User: The target is a Forkhead-associated protein from Chloroflexus: MSRELTLIGVSGSRTGQQIVVNRRSMVIGSARQCDIVLHDRQVLERHAEIVQALERWFVAPLDGSALVALNGQRISSRQRLQNGDLLSIGSATFKVADR

The starting binder is a nanobody: EVQLVESGGGLVQPGGSLRLSCAASGRTSSIDMMAWYRQAPGKGRELVAGILNWGSPFYADSVKGRFTISRDNAKNTLYLQMNSLRPEDTAVYYCVAQLNTPLGGPGGGSLVTDYWGQGTLVTVSS

Backbone model:
């Protein structure tokens, strides 16, 4: 698998920045051990996970209290990420680029 | 461990239809996603369609509008309805189940494990 997913910061601490997701599993959270470290408001230590599976990308909250939204809708289970989606992790929002 | 057994393959004329089934057994409650892959002679395996536990299907562009994936969670069975079949759909079709196993530790993600069936042959020929 050589595909990459890019998160483009739209609001929050990563505004204007690009984050490349290039592993089959990457953890997002405020803990320093996370693959993607965010210190935005409402971001938990282990907040969300992005997984590449079946040649597609998915996101899931890692905790029932973790605020994760896709296109303005809070999710509680794994959902597919598609090019052009707006992904919110706590108070931070990213545009998803799947090339 | 998960075991997958495909059925429903066969010979069909162009424009025809087939319905593939995949019976899953074993630790089926741990299955996160299921999919159909296919492999034509001399080619690599390619994703045909996939589906999440909660019924969010996705398709390869080449089959979109012609194939429908579905899953009966009560029967632990995955289906692929194939309509308007073309000679290029000729392939061995494989059922795939994917499990995500959380890894321990402070930054641990998940181990993604795939289980594959033995395949069922679909031949589209006049």
């Amino acid at each position: 698998m050589s595909r990459e997913l890019t998160l483009i910061g739209v609001s929050g601490s990563r505004t204007g920045q690009q984050i490349v997701v290039n592993r089959r599993s990457m953890v997002i959270g405020s803990a320093r051990q996370c693959d993607i470290v965010l210190h935005d408001r409402q971001v938990l230590e282990r907040h969300a996970e992005i997984v590449q599976a079946l040649e597609r990308w998915f996101v899931a909250p890692l905790d029932g209290s973790a605020l994760v939204a896709l296109n303005g809708q809070r999710i509680s289970s794994r959902q597919r990420l598609q090019n052009g989606d707006l992904l919110s992790i706590g108070s931070a929002t990213f545009k998803v680029a799947d090339r | 461990e998960v075991q997958l057994v495909e059925s429903g393959g066969g010979l069909v004329q162009p424009g025809g239809s087939l319905r593939l089934s995949c019976a899953a057994s074993g630790r089926t409650s741990s299955i996160d996603m299921m999919a159909w892959y296919r492999q034509a002679p001399g080619k690599g395996r390619e994703l045909v369609a996939g589906i999440l536990n909660w019924g969010s299907p996705f398709y390869a562009d080449s089959v979109k509008g012609r194939f429908t994936i579905s899953r009966d969670n009560a029967k632990n069975t995955l289906y692929l309805q194939m309509n308007s079949l073309r000679p290029e759909d000729t392939a061995v079709y494989y059922c795939v189940a994917q499990l995500n196993t959380p890894l321990g530790g402070p930054g641990g993600g998940s181990l993604v494990t795939d289980y594959w069936g033995q395949g069922t042959l679909v031949t589209v020929s006049s």

How does it sit?

Advisor: All structures and binding outcomes here are computed predictions, not measurements. With the nanobody numbered sequentially, its M33, A35, F58 and Q98 gather around the target's loop residue L54. Binder D32 forms a salt bridge with target R78, and framework Y37 hydrogen-bonds to target E55. CDR3 also reaches target R24, S25, Q33, R46 and E49.

User: Is Q to W at position 98, with N to Q at position 100, worth pursuing?

Advisor: No, it is predicted to bind worse. In CDR3, Q98 rests against target A53 and L54, while N100 grazes target R78. The variant has no reliable placement. Tryptophan may be too bulky here, but neither substitution is tested alone.

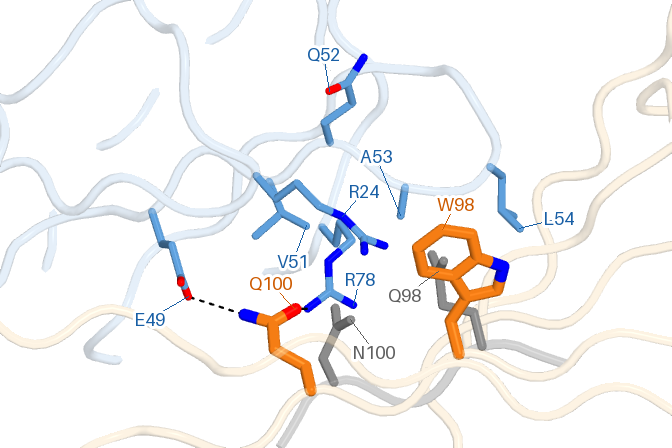
Q to W at position 98 and N to Q at position 100, with old side chains gray, new ones orange and target residues, including A53, L54 and R78, blue. In every panel, a dashed line is a polar contact in that particular model; some don't hold up in repeat predictions, and the text doesn't count them.

User: Does S to Y at position 110 tend to improve or spoil binding?

Advisor: It is predicted to spoil it badly. S110 in CDR3 hydrogen-bonds to target S25 and E49 through its backbone, and to E49 through its hydroxyl. With tyrosine, no dependable pose emerges, suggesting that a large ring cannot fit against these strands.

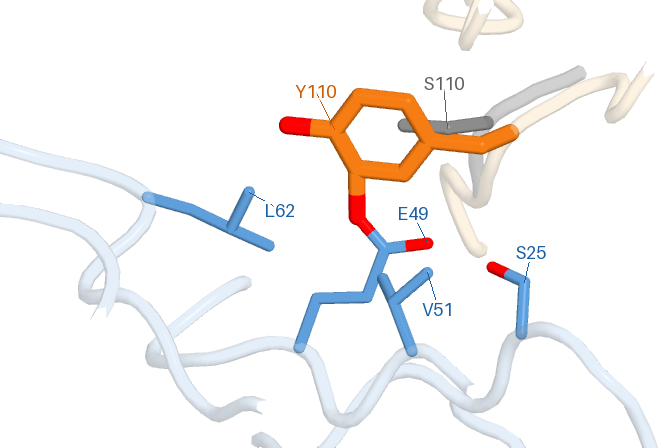
S to Y at position 110, beside target S25, E49, V51 and L62.

User: Does binding survive F to M at position 58 intact?

Advisor: Yes, predicted binding is about the same. The binder's F58, in CDR2, touches L54, R56 and the target's own F58. Methionine keeps the first two, though both it and binder M33 lose target F58. A flexible hydrophobic chain apparently suffices.

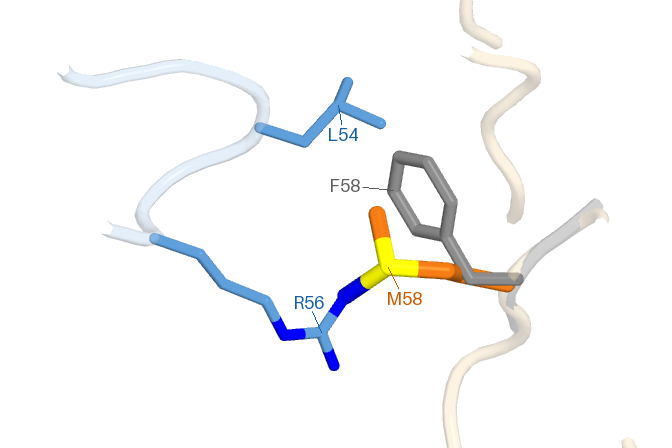
F to M at position 58 near target L54 and R56, with the old binder overlaid on the new pose.

User: Compared with the incumbent, still the starting design, does F to L at position 58 improve binding?

Advisor: No, modelled binding is on a par. Leucine also holds target L54 and R56. Neighbouring contacts shift, perhaps cancelling out: target L54 trades binder A35 for L52, and target F58 trades binder M33 for W54.

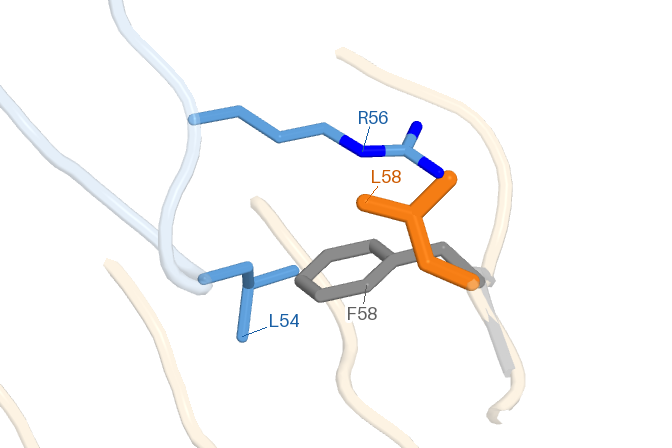
F to L at position 58 near target L54 and R56, with the old binder overlaid on the new pose.

User: Which way does binding move with D to Q at position 32 and P to L at position 106?

Advisor: It stays flat in the prediction. CDR1 gives up its salt bridge to target R78, and CDR3 its packing against target Q33. Either these are dispensable, or new contacts, such as binder L47 and L52 against target L54, compensate.

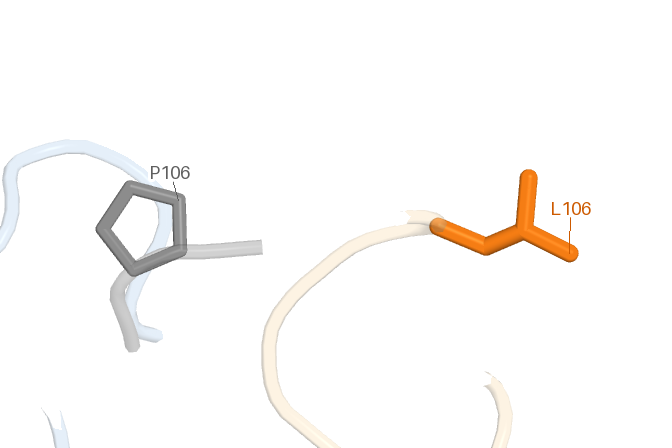
P to L at position 106, with the old binder overlaid on the new pose and no target residue close enough to draw.

User: Is N to D at position 100, with D to Y at position 114, worth pursuing?

Advisor: No, it is expected to bind far worse. Binder N100 and D114 only brush target R78 and R24, respectively, and the variant cannot be placed with confidence. Such faint contacts do not explain so large a loss.

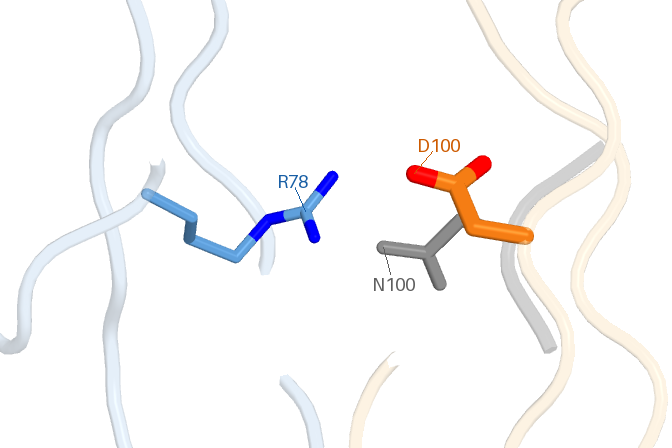
N to D at position 100 near target R78, with the variant overlaid on the earlier pose.

User: Does Q to V at position 98 tend to help or harm binding?

Advisor: It helps predicted binding greatly, and this variant becomes the incumbent. Valine meets target A53 and L54 as glutamine does, but a compact nonpolar side chain probably suits that hydrophobic patch better. Binder V112 also gains a backbone hydrogen bond to target R24 and packing against V51.

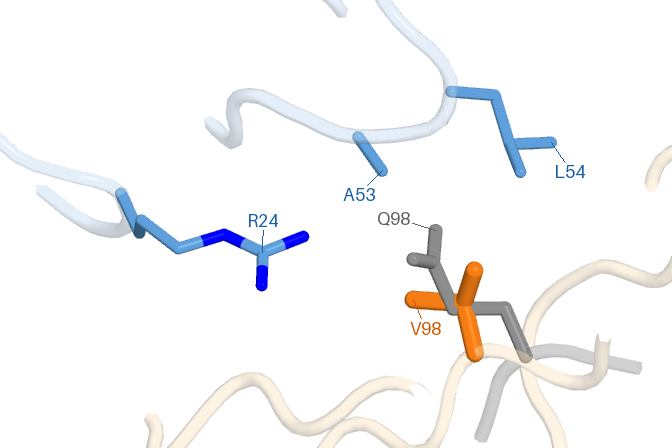
Q to V at position 98, beside target R24, A53 and L54.

User: Does binding survive F to I at position 58?

Advisor: No, it is predicted to weaken. Isoleucine keeps target R56 but loses L54 and F58. Since methionine and leucine both retain L54, isoleucine's branching near the backbone may prevent that useful contact.

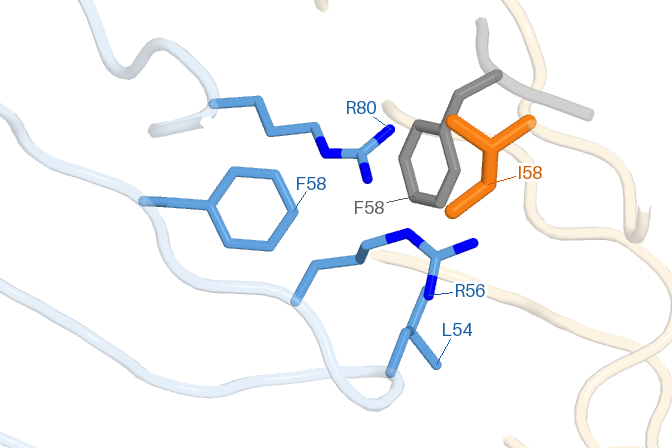
F to I at position 58, beside target L54, R56, F58 and R80.

User: Against the incumbent, does W to S at position 54, with G to A at position 108, improve binding?

Advisor: Yes, computed binding improves, and both substitutions carry forward. In the incumbent, CDR2's W54 only skims target S77, and serine makes no lasting contact. Alanine in CDR3 keeps glycine's backbone hydrogen bond to target R46. The contacts do not reveal why this step helps.

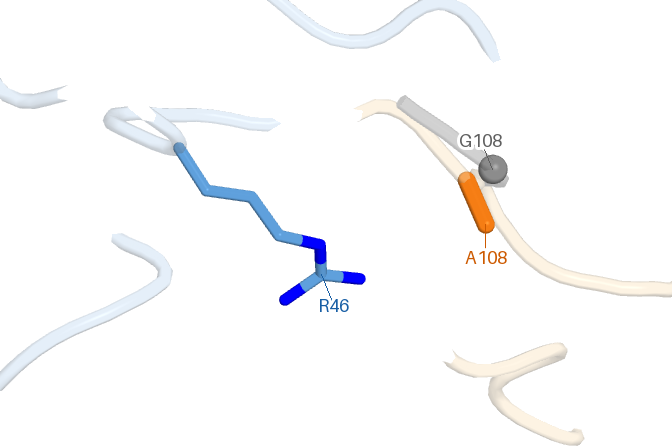
G to A at position 108, beside target R46.

User: Which direction does binding take with S to G at position 110?

Advisor: Predicted binding stays level, so serine remains. Glycine loses the hydroxyl's bond to target E49 but keeps the backbone bonds to S25 and E49, while binder N100 picks up E49. Given the tyrosine result, small size seems to matter more than the hydroxyl.

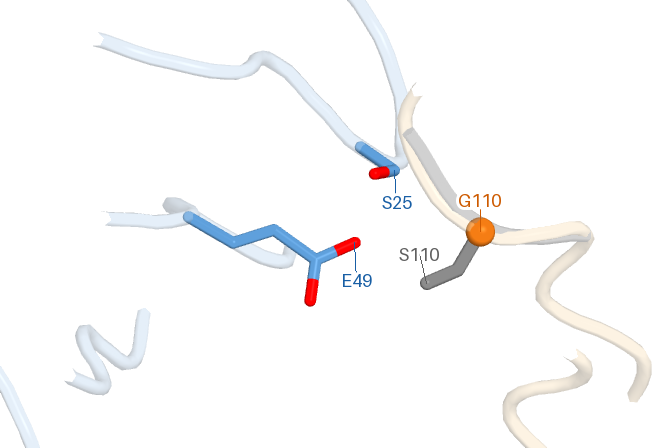
S to G at position 110, beside target S25 and E49.

User: Is D to E at position 114 worth pursuing?

Advisor: Not for binding, which is predicted to be unchanged. In the incumbent, D114 forms a salt bridge with target R24. Glutamate, longer but equally charged, preserves it.

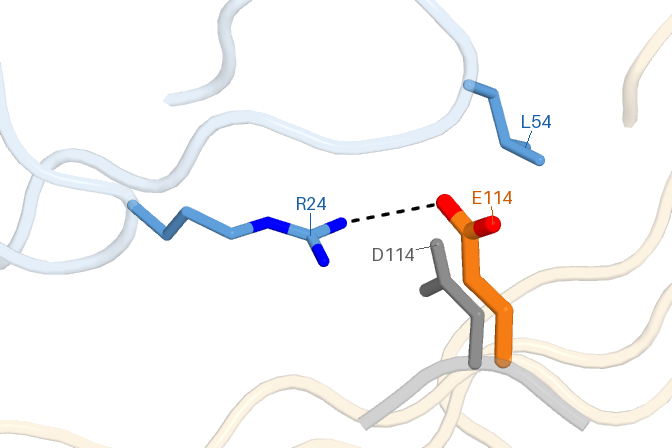
D to E at position 114, beside target R24 and L54.

User: Do L to F at position 52 and A to M at position 108 tend to improve or spoil binding?

Advisor: Together they lower modelled binding. Phenylalanine in CDR2 adds target Q79 to leucine's contacts with F58 and R78, and methionine keeps the backbone bond to target R46. However, binder F58 comes away from target L54 and R56, which may outweigh the gain.

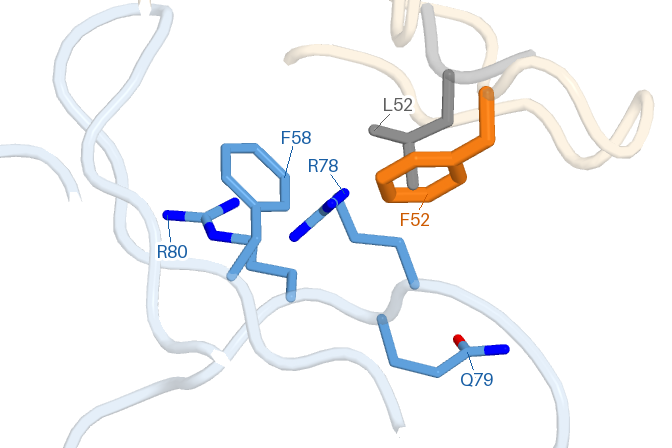
L to F at position 52, beside target F58, R78, Q79 and R80.

User: Does binding withstand N to R at position 100 and A to G at position 108?

Advisor: Yes, it is predicted to hold steady, and the incumbent stays. Where asparagine makes only glancing contacts, arginine forms a salt bridge with target E49 but sits near the positive R78, so attraction and repulsion may cancel. Glycine retains the backbone bond to target R46.

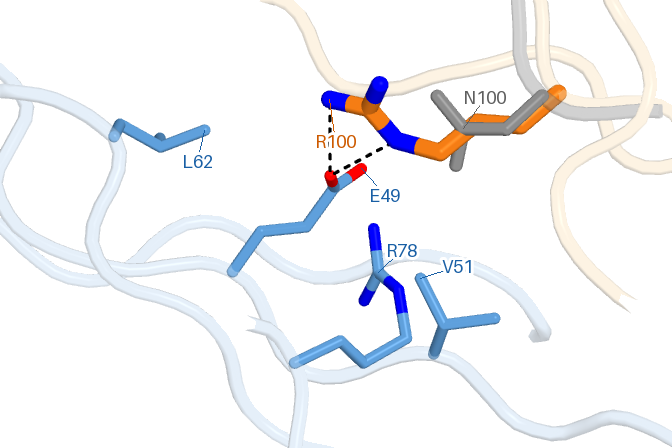
N to R at position 100, beside target E49, V51, L62 and R78.

User: Does N to L at position 100, with A to L at position 108, improve on the incumbent?

Advisor: Yes, expected binding improves, making this the new incumbent. Binder L100 settles against V51 on a target strand, plausibly a better hydrophobic match than asparagine, although binder V112 leaves V51. L108 keeps the backbone bond to target R46, and binder P106 adds another. This step does not separate the two substitutions' effects.

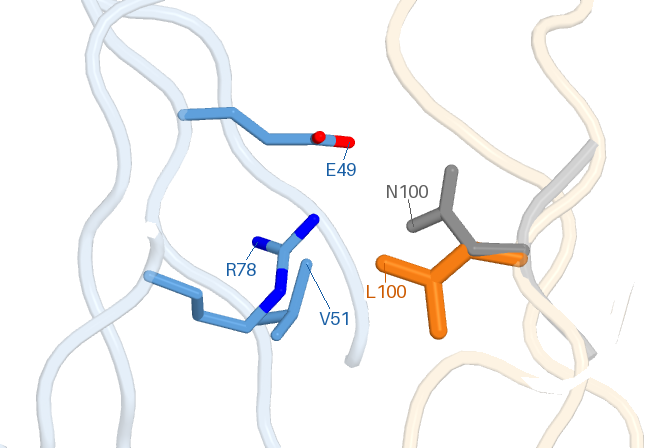
N to L at position 100, beside target E49, V51 and R78.

User: Where does binding go with F to Y at position 58 and V to D at position 112?

Advisor: Downward, in the prediction. Aspartate in CDR3 replaces packing against target R24 with a salt bridge, but tyrosine loses target L54. Binder V98 also loses target A53, and binder D32 loses R78. The added polarity may unsettle the hydrophobic packing, though either substitution could be responsible.

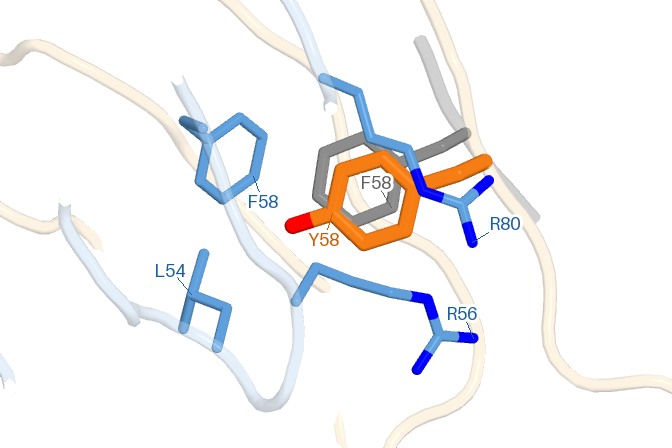
F to Y at position 58, beside target L54, R56, F58 and R80.

User: Is D to A at position 32, with P to Y at position 106, worth pursuing?

Advisor: Not for predicted binding, which is about the same. Alanine drops the salt bridge to target R78. Tyrosine keeps the backbone bond to target R46, lies against A31 and E45, and hydrogen-bonds to E45, all without a net benefit.

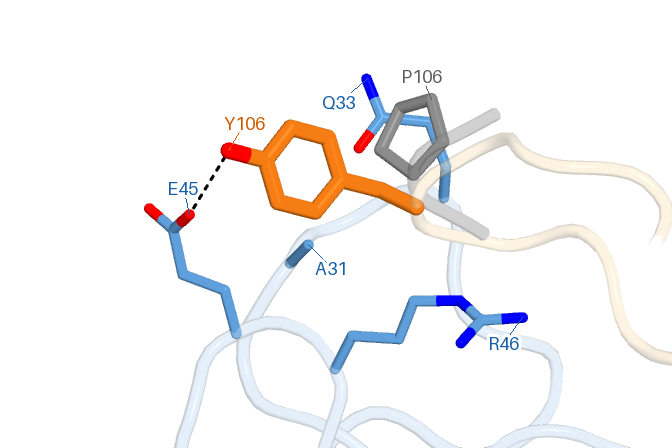
P to Y at position 106, beside target A31, Q33, E45 and R46.

User: Which design ranks highest?

Advisor: The incumbent, predicted to bind far better than the start: EVQLVESGGGLVQPGGSLRLSCAASGRTSSIDMMAWYRQAPGKGRELVAGILNSGSPFYADSVKGRFTISRDNAKNTLYLQMNSLRPEDTAVYYCVAVLLTPLGGPGLGSLVTDYWGQGTLVTVSS

It carries W to S at position 54, Q to V at position 98, N to L at position 100 and G to L at position 108, and its interface is modelled with confidence.

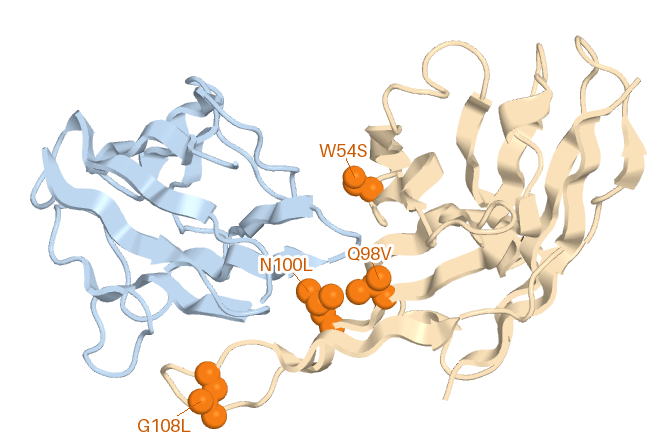
The final complex, with the target pale blue, the binder pale orange and side chains that differ from the start as orange spheres.

User: What does this target want from a binder?

Advisor: The predictions favor hydrophobic cover over target V51, A53 and L54. Valine at binder position 98 has the clearest support, while L100, L108 and S54 are supported only as parts of pairs. Position 58 appears to need a nonpolar side chain that reaches target L54, as phenylalanine, methionine and leucine do.

They also favor a small residue at 110, preserving backbone bonds to target S25 and E49. Position 108 holds target R46 through its backbone with varied side chains, either acid at 114 pairs with target R24, and positions 32 and 106 seem tolerant. They disfavor tyrosine at 110, isoleucine at 58 and, less certainly, tryptophan at 98 or combinations that pull binder residue 58 away from target L54.